# Designing a minibinder against a halobacterial MoaD/ThiS protein

The target is a MoaD/ThiS family protein from Halobacteria, or possibly one domain of it. The binding site spans the face of its strands, a loop leading into a short helix, and a proline-rich tail.

Target sequence: MQVEVNCYGAVGEAVGGKSHEMTLEDGATVRTVVERLDERAPGLLDRLLHDDPKPLVVMRNVRHVSIQDGGGTRLEDGDTLALSDPPMPEG

The starting design, a helical minibinder of 94 residues: SNKVDKELEKIRNELLDLILKMYGVKKPSKELKKMIIKFLKAMEDDDLRIFYELMKKGLSDKELAKEINKNLGDKFAYIAMGIFYVVNKYLEKQ

Predicted starting complex, target first:
Amino acid sequence: MQVEVNCYGAVGEAVGGKSHEMTLEDGATVRTVVERLDERAPGLLDRLLHDDPKPLVVMRNVRHVSIQDGGGTRLEDGDTLALSDPPMPEG
Amino acid sequence: SNKVDKELEKIRNELLDLILKMYGVKKPSKELKKMIIKFLKAMEDDDLRIFYELMKKGLSDKELAKEINKNLGDKFAYIAMGIFYVVNKYLEKQ
Repeated sequence: MQVEVNCYGAVGEAVGGKSHEMTLEDGATVRTVVERLDERAPGLLDRLLHDDPKPLVVMRNVRHVSIQDGGGTRLEDGDTLALSDPPMPEG
Repeated sequence: SNKVDKELEKIRNELLDLILKMYGVKKPSKELKKMIIKFLKAMEDDDLRIFYELMKKGLSDKELAKEINKNLGDKFAYIAMGIFYVVNKYLEKQ
């Protein structure tokens, strides 16, 4: 399956770009994607799994994965993931 | 101008309603509404208008996510996703 991964702000800088097209096996999850990105930006997986040192915001399409299965949220062909830091009140 | 400011305020209020409707939020708190408006005020006028037109189309979740990333600048696509995140977190607490 094909998914688009959009990494905003500091997350995008850490992984080496905003937009990443990924070919994944059927049954792949949010964790699968973050594991691949963790190779470029060590620490993203800990943020996903343990909120350490801070949470990773992951939106599947326009829905936060915490209201689904978190890192275990299954992906579908044509999904868009948005990865970012938590939004901050003062900018 | 005063006329443009009133138009943008109307757009922000309509966007607020569209966003809440999309997520099925029936009785939003004053705090939630203020936070969404704060993010909408952080958008530049042209991007706010584009976001408004996209939200009016009644796109599916997949279509909307793709169109936001395609049509808004990176900073403002991030703000739009931030708004959606805030609404999702509000729903988790309800």

In the starting model, binder helix 5 lies across the target's strands, from Y8 and A82 to V57 and M59. Helices 1 and 4 meet the target loop running from N61 to H64, while helix 2 reaches the tail at target P87 and P89.

All structures and changes in binding here are computed predictions, not measurements. Each trial mutates the best binder so far, called the template, and its mutations carry forward only if it outperforms that template.

## Around the target's central loop

Trial 1 combines L64F, A77K and F84V. Binder L64 and F84 both rest against target V62, and A77 against target Y8. The variant underperforms in silico. Positions 64 and 77 keep their partners, but the smaller V84 shifts to target M59 and H64, and binder N69 loses its hydrogen bond to target Y8. The size changes may together unsettle the helices.

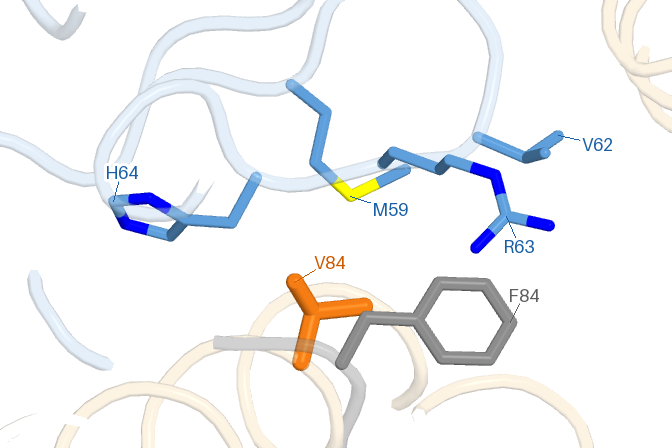
F84V near target M59, V62, R63 and H64, with the old side chain overlaid in gray, the new one in orange and the target in blue. Throughout, dashed lines are the polar contacts of just the one model drawn; only those that persist from model to model count as bonds in the text.

Trial 2 makes M22L, D61F and F84E. Binder M22 grazes target R63, D61 forms a salt bridge with it, and both D61 and F84 touch target V62. This design scores far below the template. F61 spreads along the loop without the salt bridge, L22 makes no lasting contact, and E84 sits against target M59 and V62. Placing a charge on that nonpolar patch is one plausible cost.

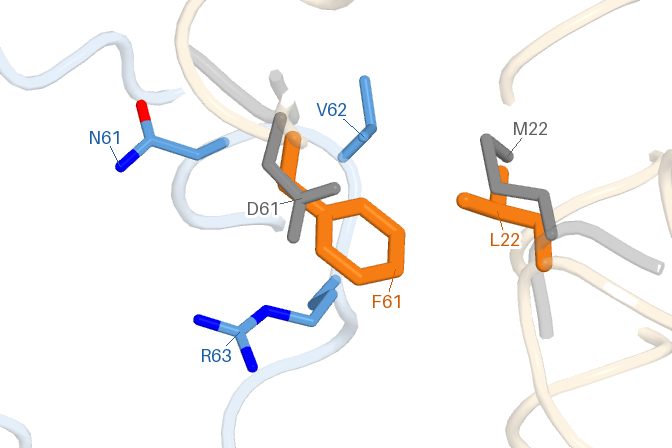
D61F and M22L beside target N61, V62 and R63.

Trial 3 tests L54I in helix 3, where the leucine has no stable contact with the target. The score is essentially unchanged. Isoleucine also stays out of the interface, which probably explains the tolerance.

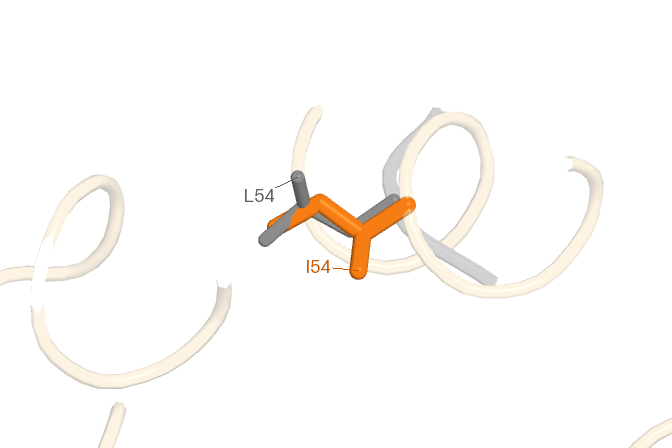
L54I, with no target residue near enough to draw.

Trial 4 pairs F84Y with N88I. Binder F84 leans on target V62, while N88 lies against target R63 and H64 and hydrogen-bonds to the loop's backbone. The pair scores about level with the template. Y84 adds contact with target M59, and I88 gives up the hydrogen bonds to sit against target H64 and I67. New packing may offset the lost polar contacts.

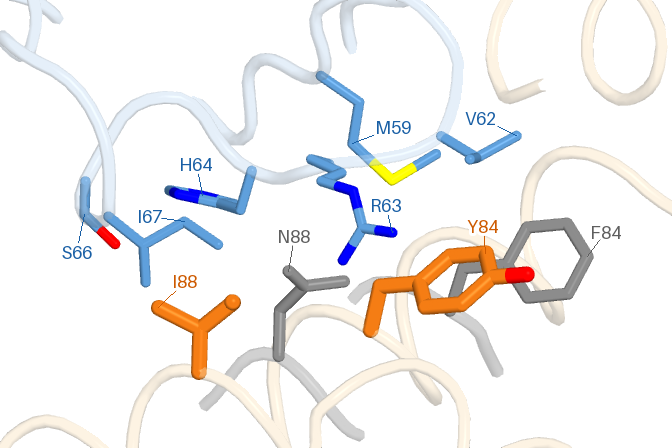
N88I and F84Y among target M59, V62, H64 and I67.

## The strand face and its borders

Trial 5 introduces K38S and M81F. Binder K38 hydrogen-bonds to the backbone of target P89, and M81 sits on target A82. The design outperforms the template in silico, so both mutations carry forward. S38 only brushes the tail, whereas F81 covers target Y8 as well as A82. An aromatic ring probably fills this surface better than methionine, although the trial does not separate the two mutations.

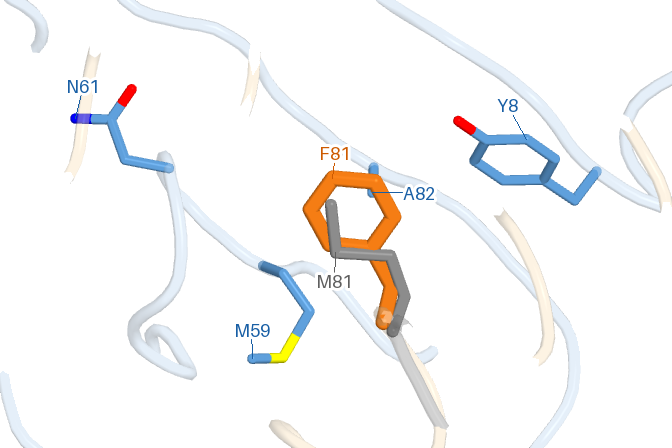
M81F beside target Y8, M59, N61 and A82.

Trial 6, Y23F, removes the hydroxyl from a tyrosine that touches target R63 and hydrogen-bonds to the backbone of target V62. The score holds steady. F23 keeps the arginine contact, suggesting that the hydrogen bond adds little.

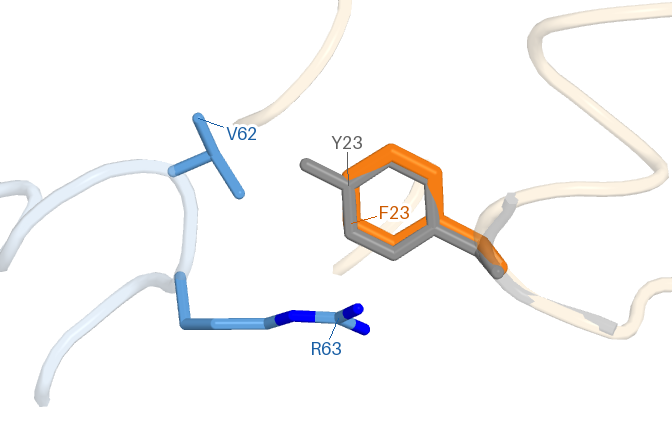
Y23F next to target V62 and R63.

Trial 7 brings together L64R, Y85W and V86I. Binder L64 touches target V62, Y85 nestles among target V57, M59, H64 and P87, and V86 skims that same proline. The result scores below the template. Yet W85 adds target P86 and a hydrogen bond to target H64, I86 settles on target P87, and R64 still meets target V62. The contacts alone do not explain the drop, though a charge beside valine or a crowded tryptophan could contribute.

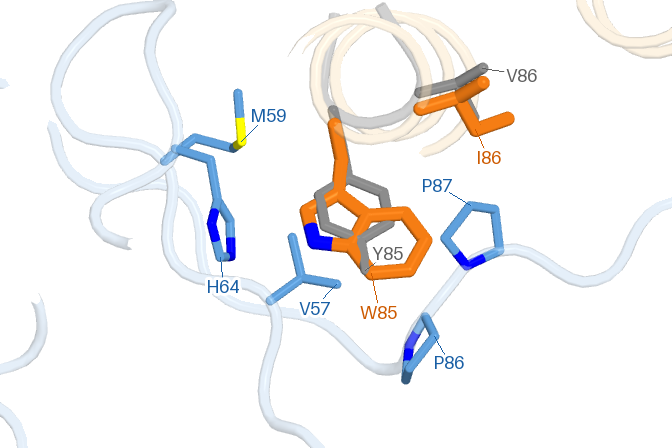
Y85W and V86I with target V57, M59, H64, P86 and P87.

## Both ends of the central loop

Trial 8 makes Y23D and A65I. Binder Y23 engages target V62 and R63, and A65 tucks against target N61 and T80. In silico, the variant underperforms. D23 forms a salt bridge with target R63 and I65 keeps alanine's partners, but binder Y85 loses target M59. A bulkier residue at 65 may nudge the binder out of place, or the ring at 23 may be missed.

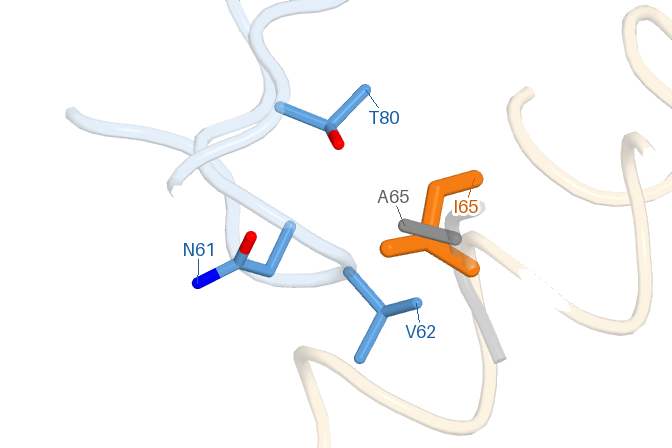
A65I against target N61, V62 and T80.

Trial 9 is the single mutation N88D. In the template, this asparagine hydrogen-bonds to the backbone of target V62 and H64 and touches target R63, H64 and I67. The variant scores above the template and replaces it. D88 keeps the packing and the bond to target H64, and forms a salt bridge with target R63, which binder D61 gives up. The gain likely comes from adding a complementary charge with almost no change in shape.

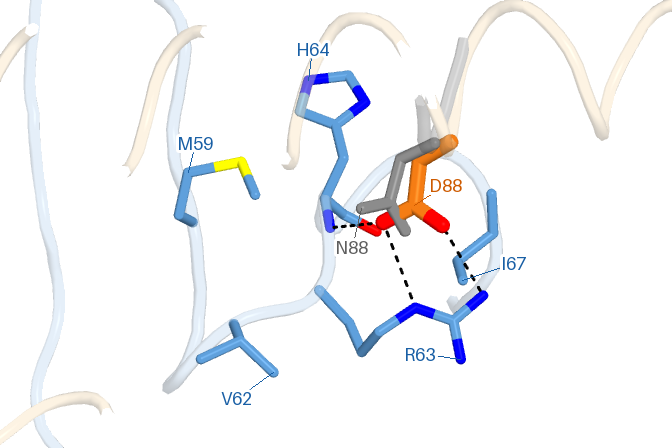
N88D beside target V62, R63, H64 and I67.

Trial 10 alters helix 4 with A65V and K66Y. Binder A65 meets target N61 and T80, and K66 hydrogen-bonds to the backbone of target G78. The design underperforms by a wide margin in silico. V65 retains its neighbours, Y66 finds no steady partner, and the distant binder F39 loses target P87 and P89. Extra bulk and a lost backbone bond may shift the whole binder.

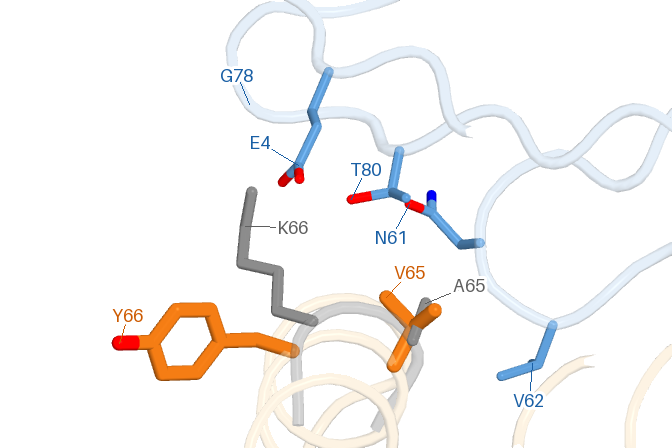
A65V and K66Y near target N61, G78 and T80.

## From the strands to the tail

Trial 11 combines D61E, A77V and F81Y. Binder D61 touches target V62, A77 touches target Y8, and F81 covers target Y8, M59 and A82. The score falls far below the template's. E61 gains a salt bridge to target R63 and V77 keeps its partner, but Y81 trades target Y8 for target S84. Binder Y78 also leaves target Y8, so disrupted aromatic packing may outweigh the new bridge.

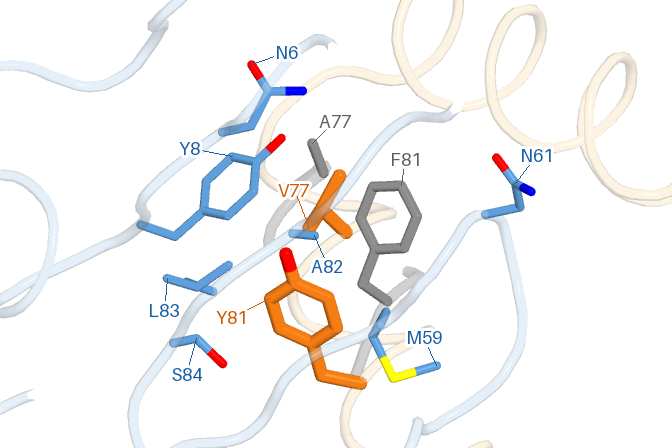
F81Y and A77V over target Y8, M59, A82 and S84.

Trial 12 applies F84Y alone to the ring resting on target V62. It scores below the template. Y84 touches the same valine, so the contacts offer no explanation. The hydroxyl may carry a burial cost that was offset or absent in trial 4, which had a different template and included N88I.

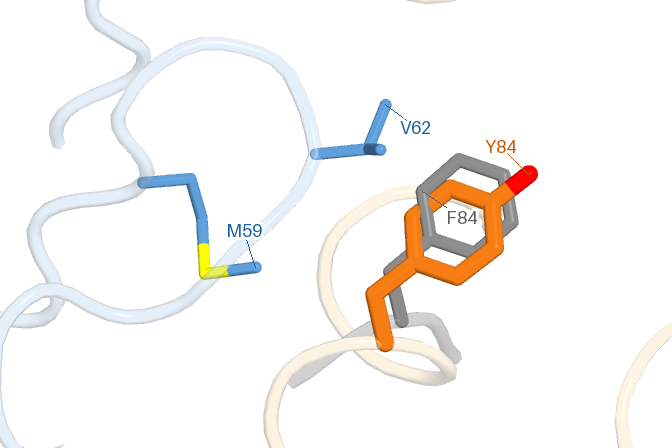
F84Y beside target M59 and V62.

Trial 13 makes F39Y, A65S and K66T. Binder F39 lies along target P87, M88 and P89, A65 meets target N61 and T80, and K66 bonds to the backbone of target G78. This set heavily underperforms in silico. Y39 keeps the tail contacts, S65 hydrogen-bonds to the backbone of target N61 but leaves target T80, and T66 only grazes that threonine. As in trial 10, losing the lysine's backbone bond is a possible cause.

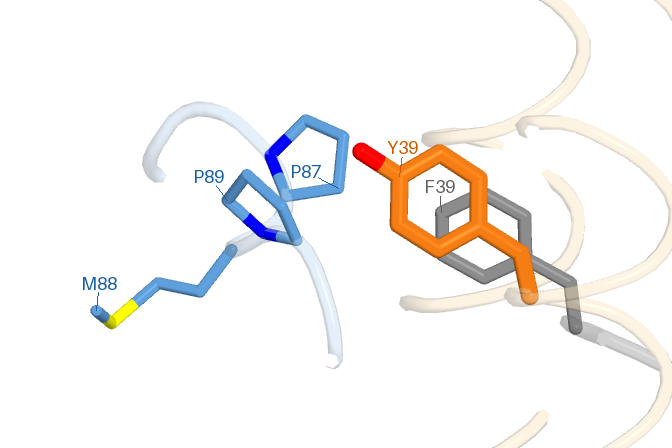
F39Y along target P87, M88 and P89.

## The rim of the interface

Trial 14 introduces L8I, M22R and E67K, at binder positions with no persistent target contact. The design outperforms the template in silico, and all three mutations are kept. R22 just reaches target V62, while I8 and K67 stay clear, so direct contacts explain little. A more positive binder may suit this acidic target at longer range.

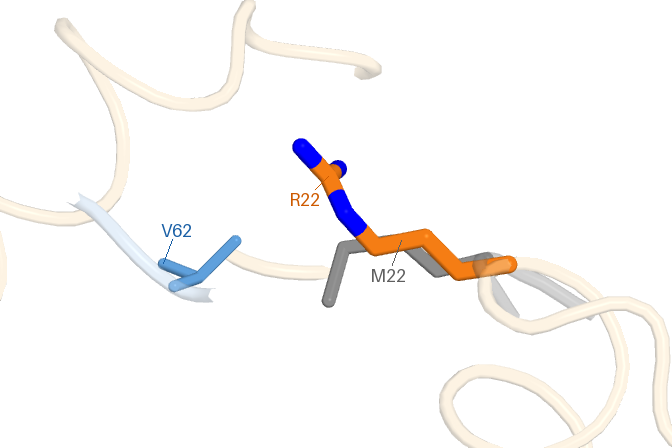
M22R near target V62.

Trial 15 pairs D74Q with G82A. Binder D74 forms a salt bridge with target K18, and G82 lightly touches target P87. The outcome is roughly a tie. Q74 hydrogen-bonds to the lysine and contacts target Y8, and the new alanine rests on the proline. Binder Y78 loses its backbone bond to target D85, so gains and losses may cancel.

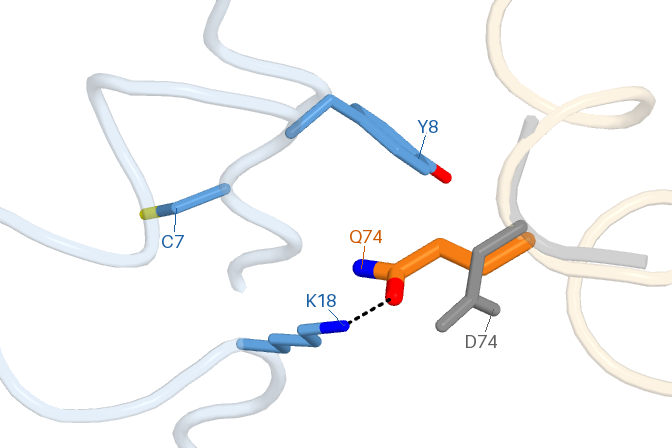
D74Q with target C7, Y8 and K18.

## The middle of helix 5

Trial 16 restores starting residues with R22M, F81M and D88N. Binder R22 skims target V62, F81 spans target Y8, M59 and A82, and D88 pairs with target R63. The variant scores far below the template. M22 brushes target R63, M81 reaches only target A82, and N88 returns the salt bridge to binder D61. This fits the earlier gains without revealing each one's share.

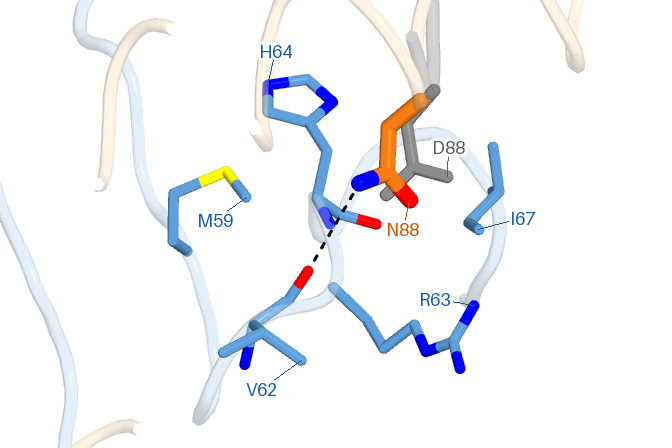
D88N beside target V62, R63, H64 and I67.

Trial 17 tests N69L, F81L and D88Q. Binder N69 hydrogen-bonds to target Y8, F81 covers the strand face, and D88 holds target R63. In silico, the design underperforms badly. L69 moves to target N6 and T80, L81 keeps only target Y8, and Q88 bonds to the loop backbone without a salt bridge. Binder R22 also ends up near the like-charged target R63. Thinner packing and poorer charge pairing probably both contribute.

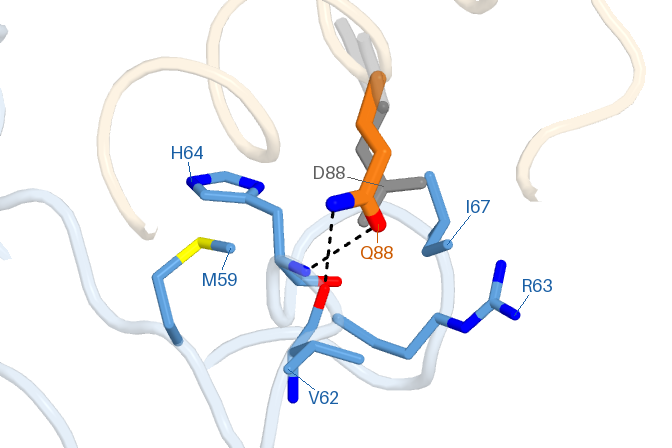
D88Q among target V62, R63, H64 and I67.

## The proline-rich tail

Trial 18 makes F39L and L91F. Binder F39 lines target P87, M88 and P89, while L91 has only a glancing contact with target R63. The pair scores below the template. L39 retains just target P89, and F91 has no regular partner. Leucine may be too small to cover the tail as the ring does.

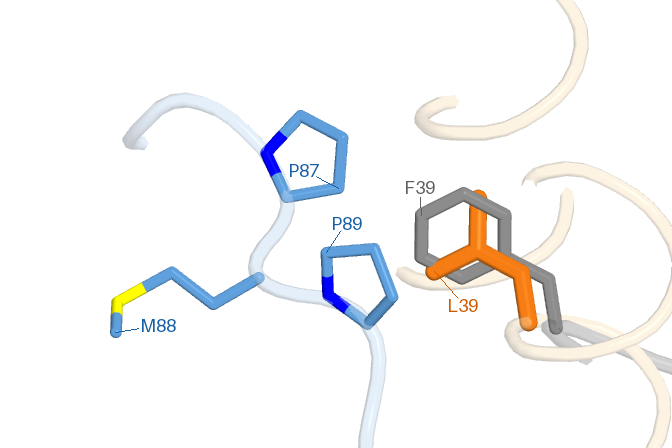
F39L next to target P87, M88 and P89.

Trial 19 tests V86I alone, where valine hardly reaches target P87. It scores on a par with the template and is not kept. I86 sits more firmly on the proline to no evident benefit, which hints that L64R or Y85W caused the drop in trial 7.

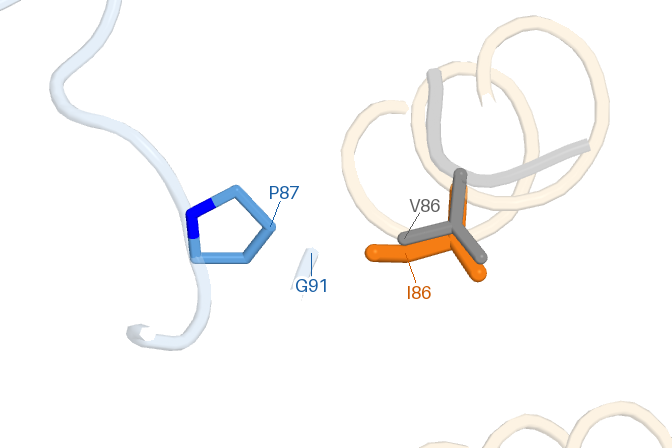
V86I near target P87 and G91.

## What this target wants from a binder

The best design is the template from trial 14, carrying L8I, M22R, K38S, E67K, M81F and N88D. It scores far above the starting design, and its interface is predicted with confidence.

Final sequence: SNKVDKEIEKIRNELLDLILKRYGVKKPSKELKKMIISFLKAMEDDDLRIFYELMKKGLSDKELAKKINKNLGDKFAYIAFGIFYVVDKYLEKQ

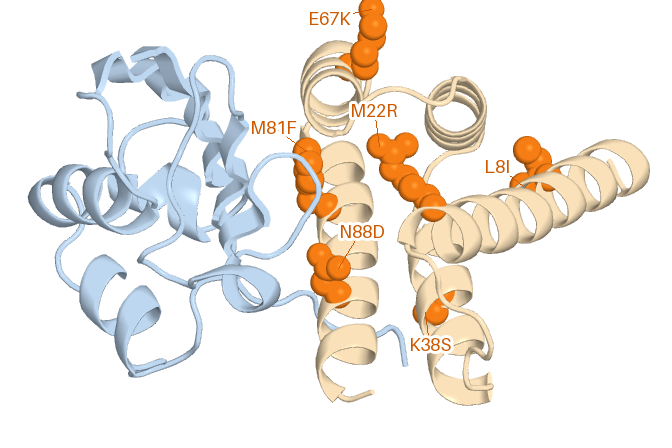
The final complex, with the target in pale blue, the binder in pale orange and side chains that differ from the start as orange spheres.

The predictions favor an interface built on binder helix 5. The clearest preference is aspartate at 88, which pairs with target R63 while bonding to the loop backbone. Phenylalanine at 81 appears to suit target Y8, M59 and A82, although it is never tested alone. Phenylalanine at 84 covers target V62, and the tyrosines at 78 and 85 extend the packing over the strands toward the tail.

Around that core, the favored designs keep phenylalanine at binder position 39 for the tail and an aromatic ring at 23 for target R63. On helix 4, they keep a small alanine at 65 and a lysine at 66 that reaches the target's backbone. Binder K62, never mutated, pairs with target E76 and D79, and extra positive charge at the rim may help.

The predictions argue against tyrosine at 84 and, less directly because the mutations come in groups, against a small or charged residue there, replacing A65 or K66, or losing the ring at 39 or 81. Extra contacts alone do not ensure better predicted binding: the preferred side chains seem to be those that match the local shape and charge while leaving their neighbours in place.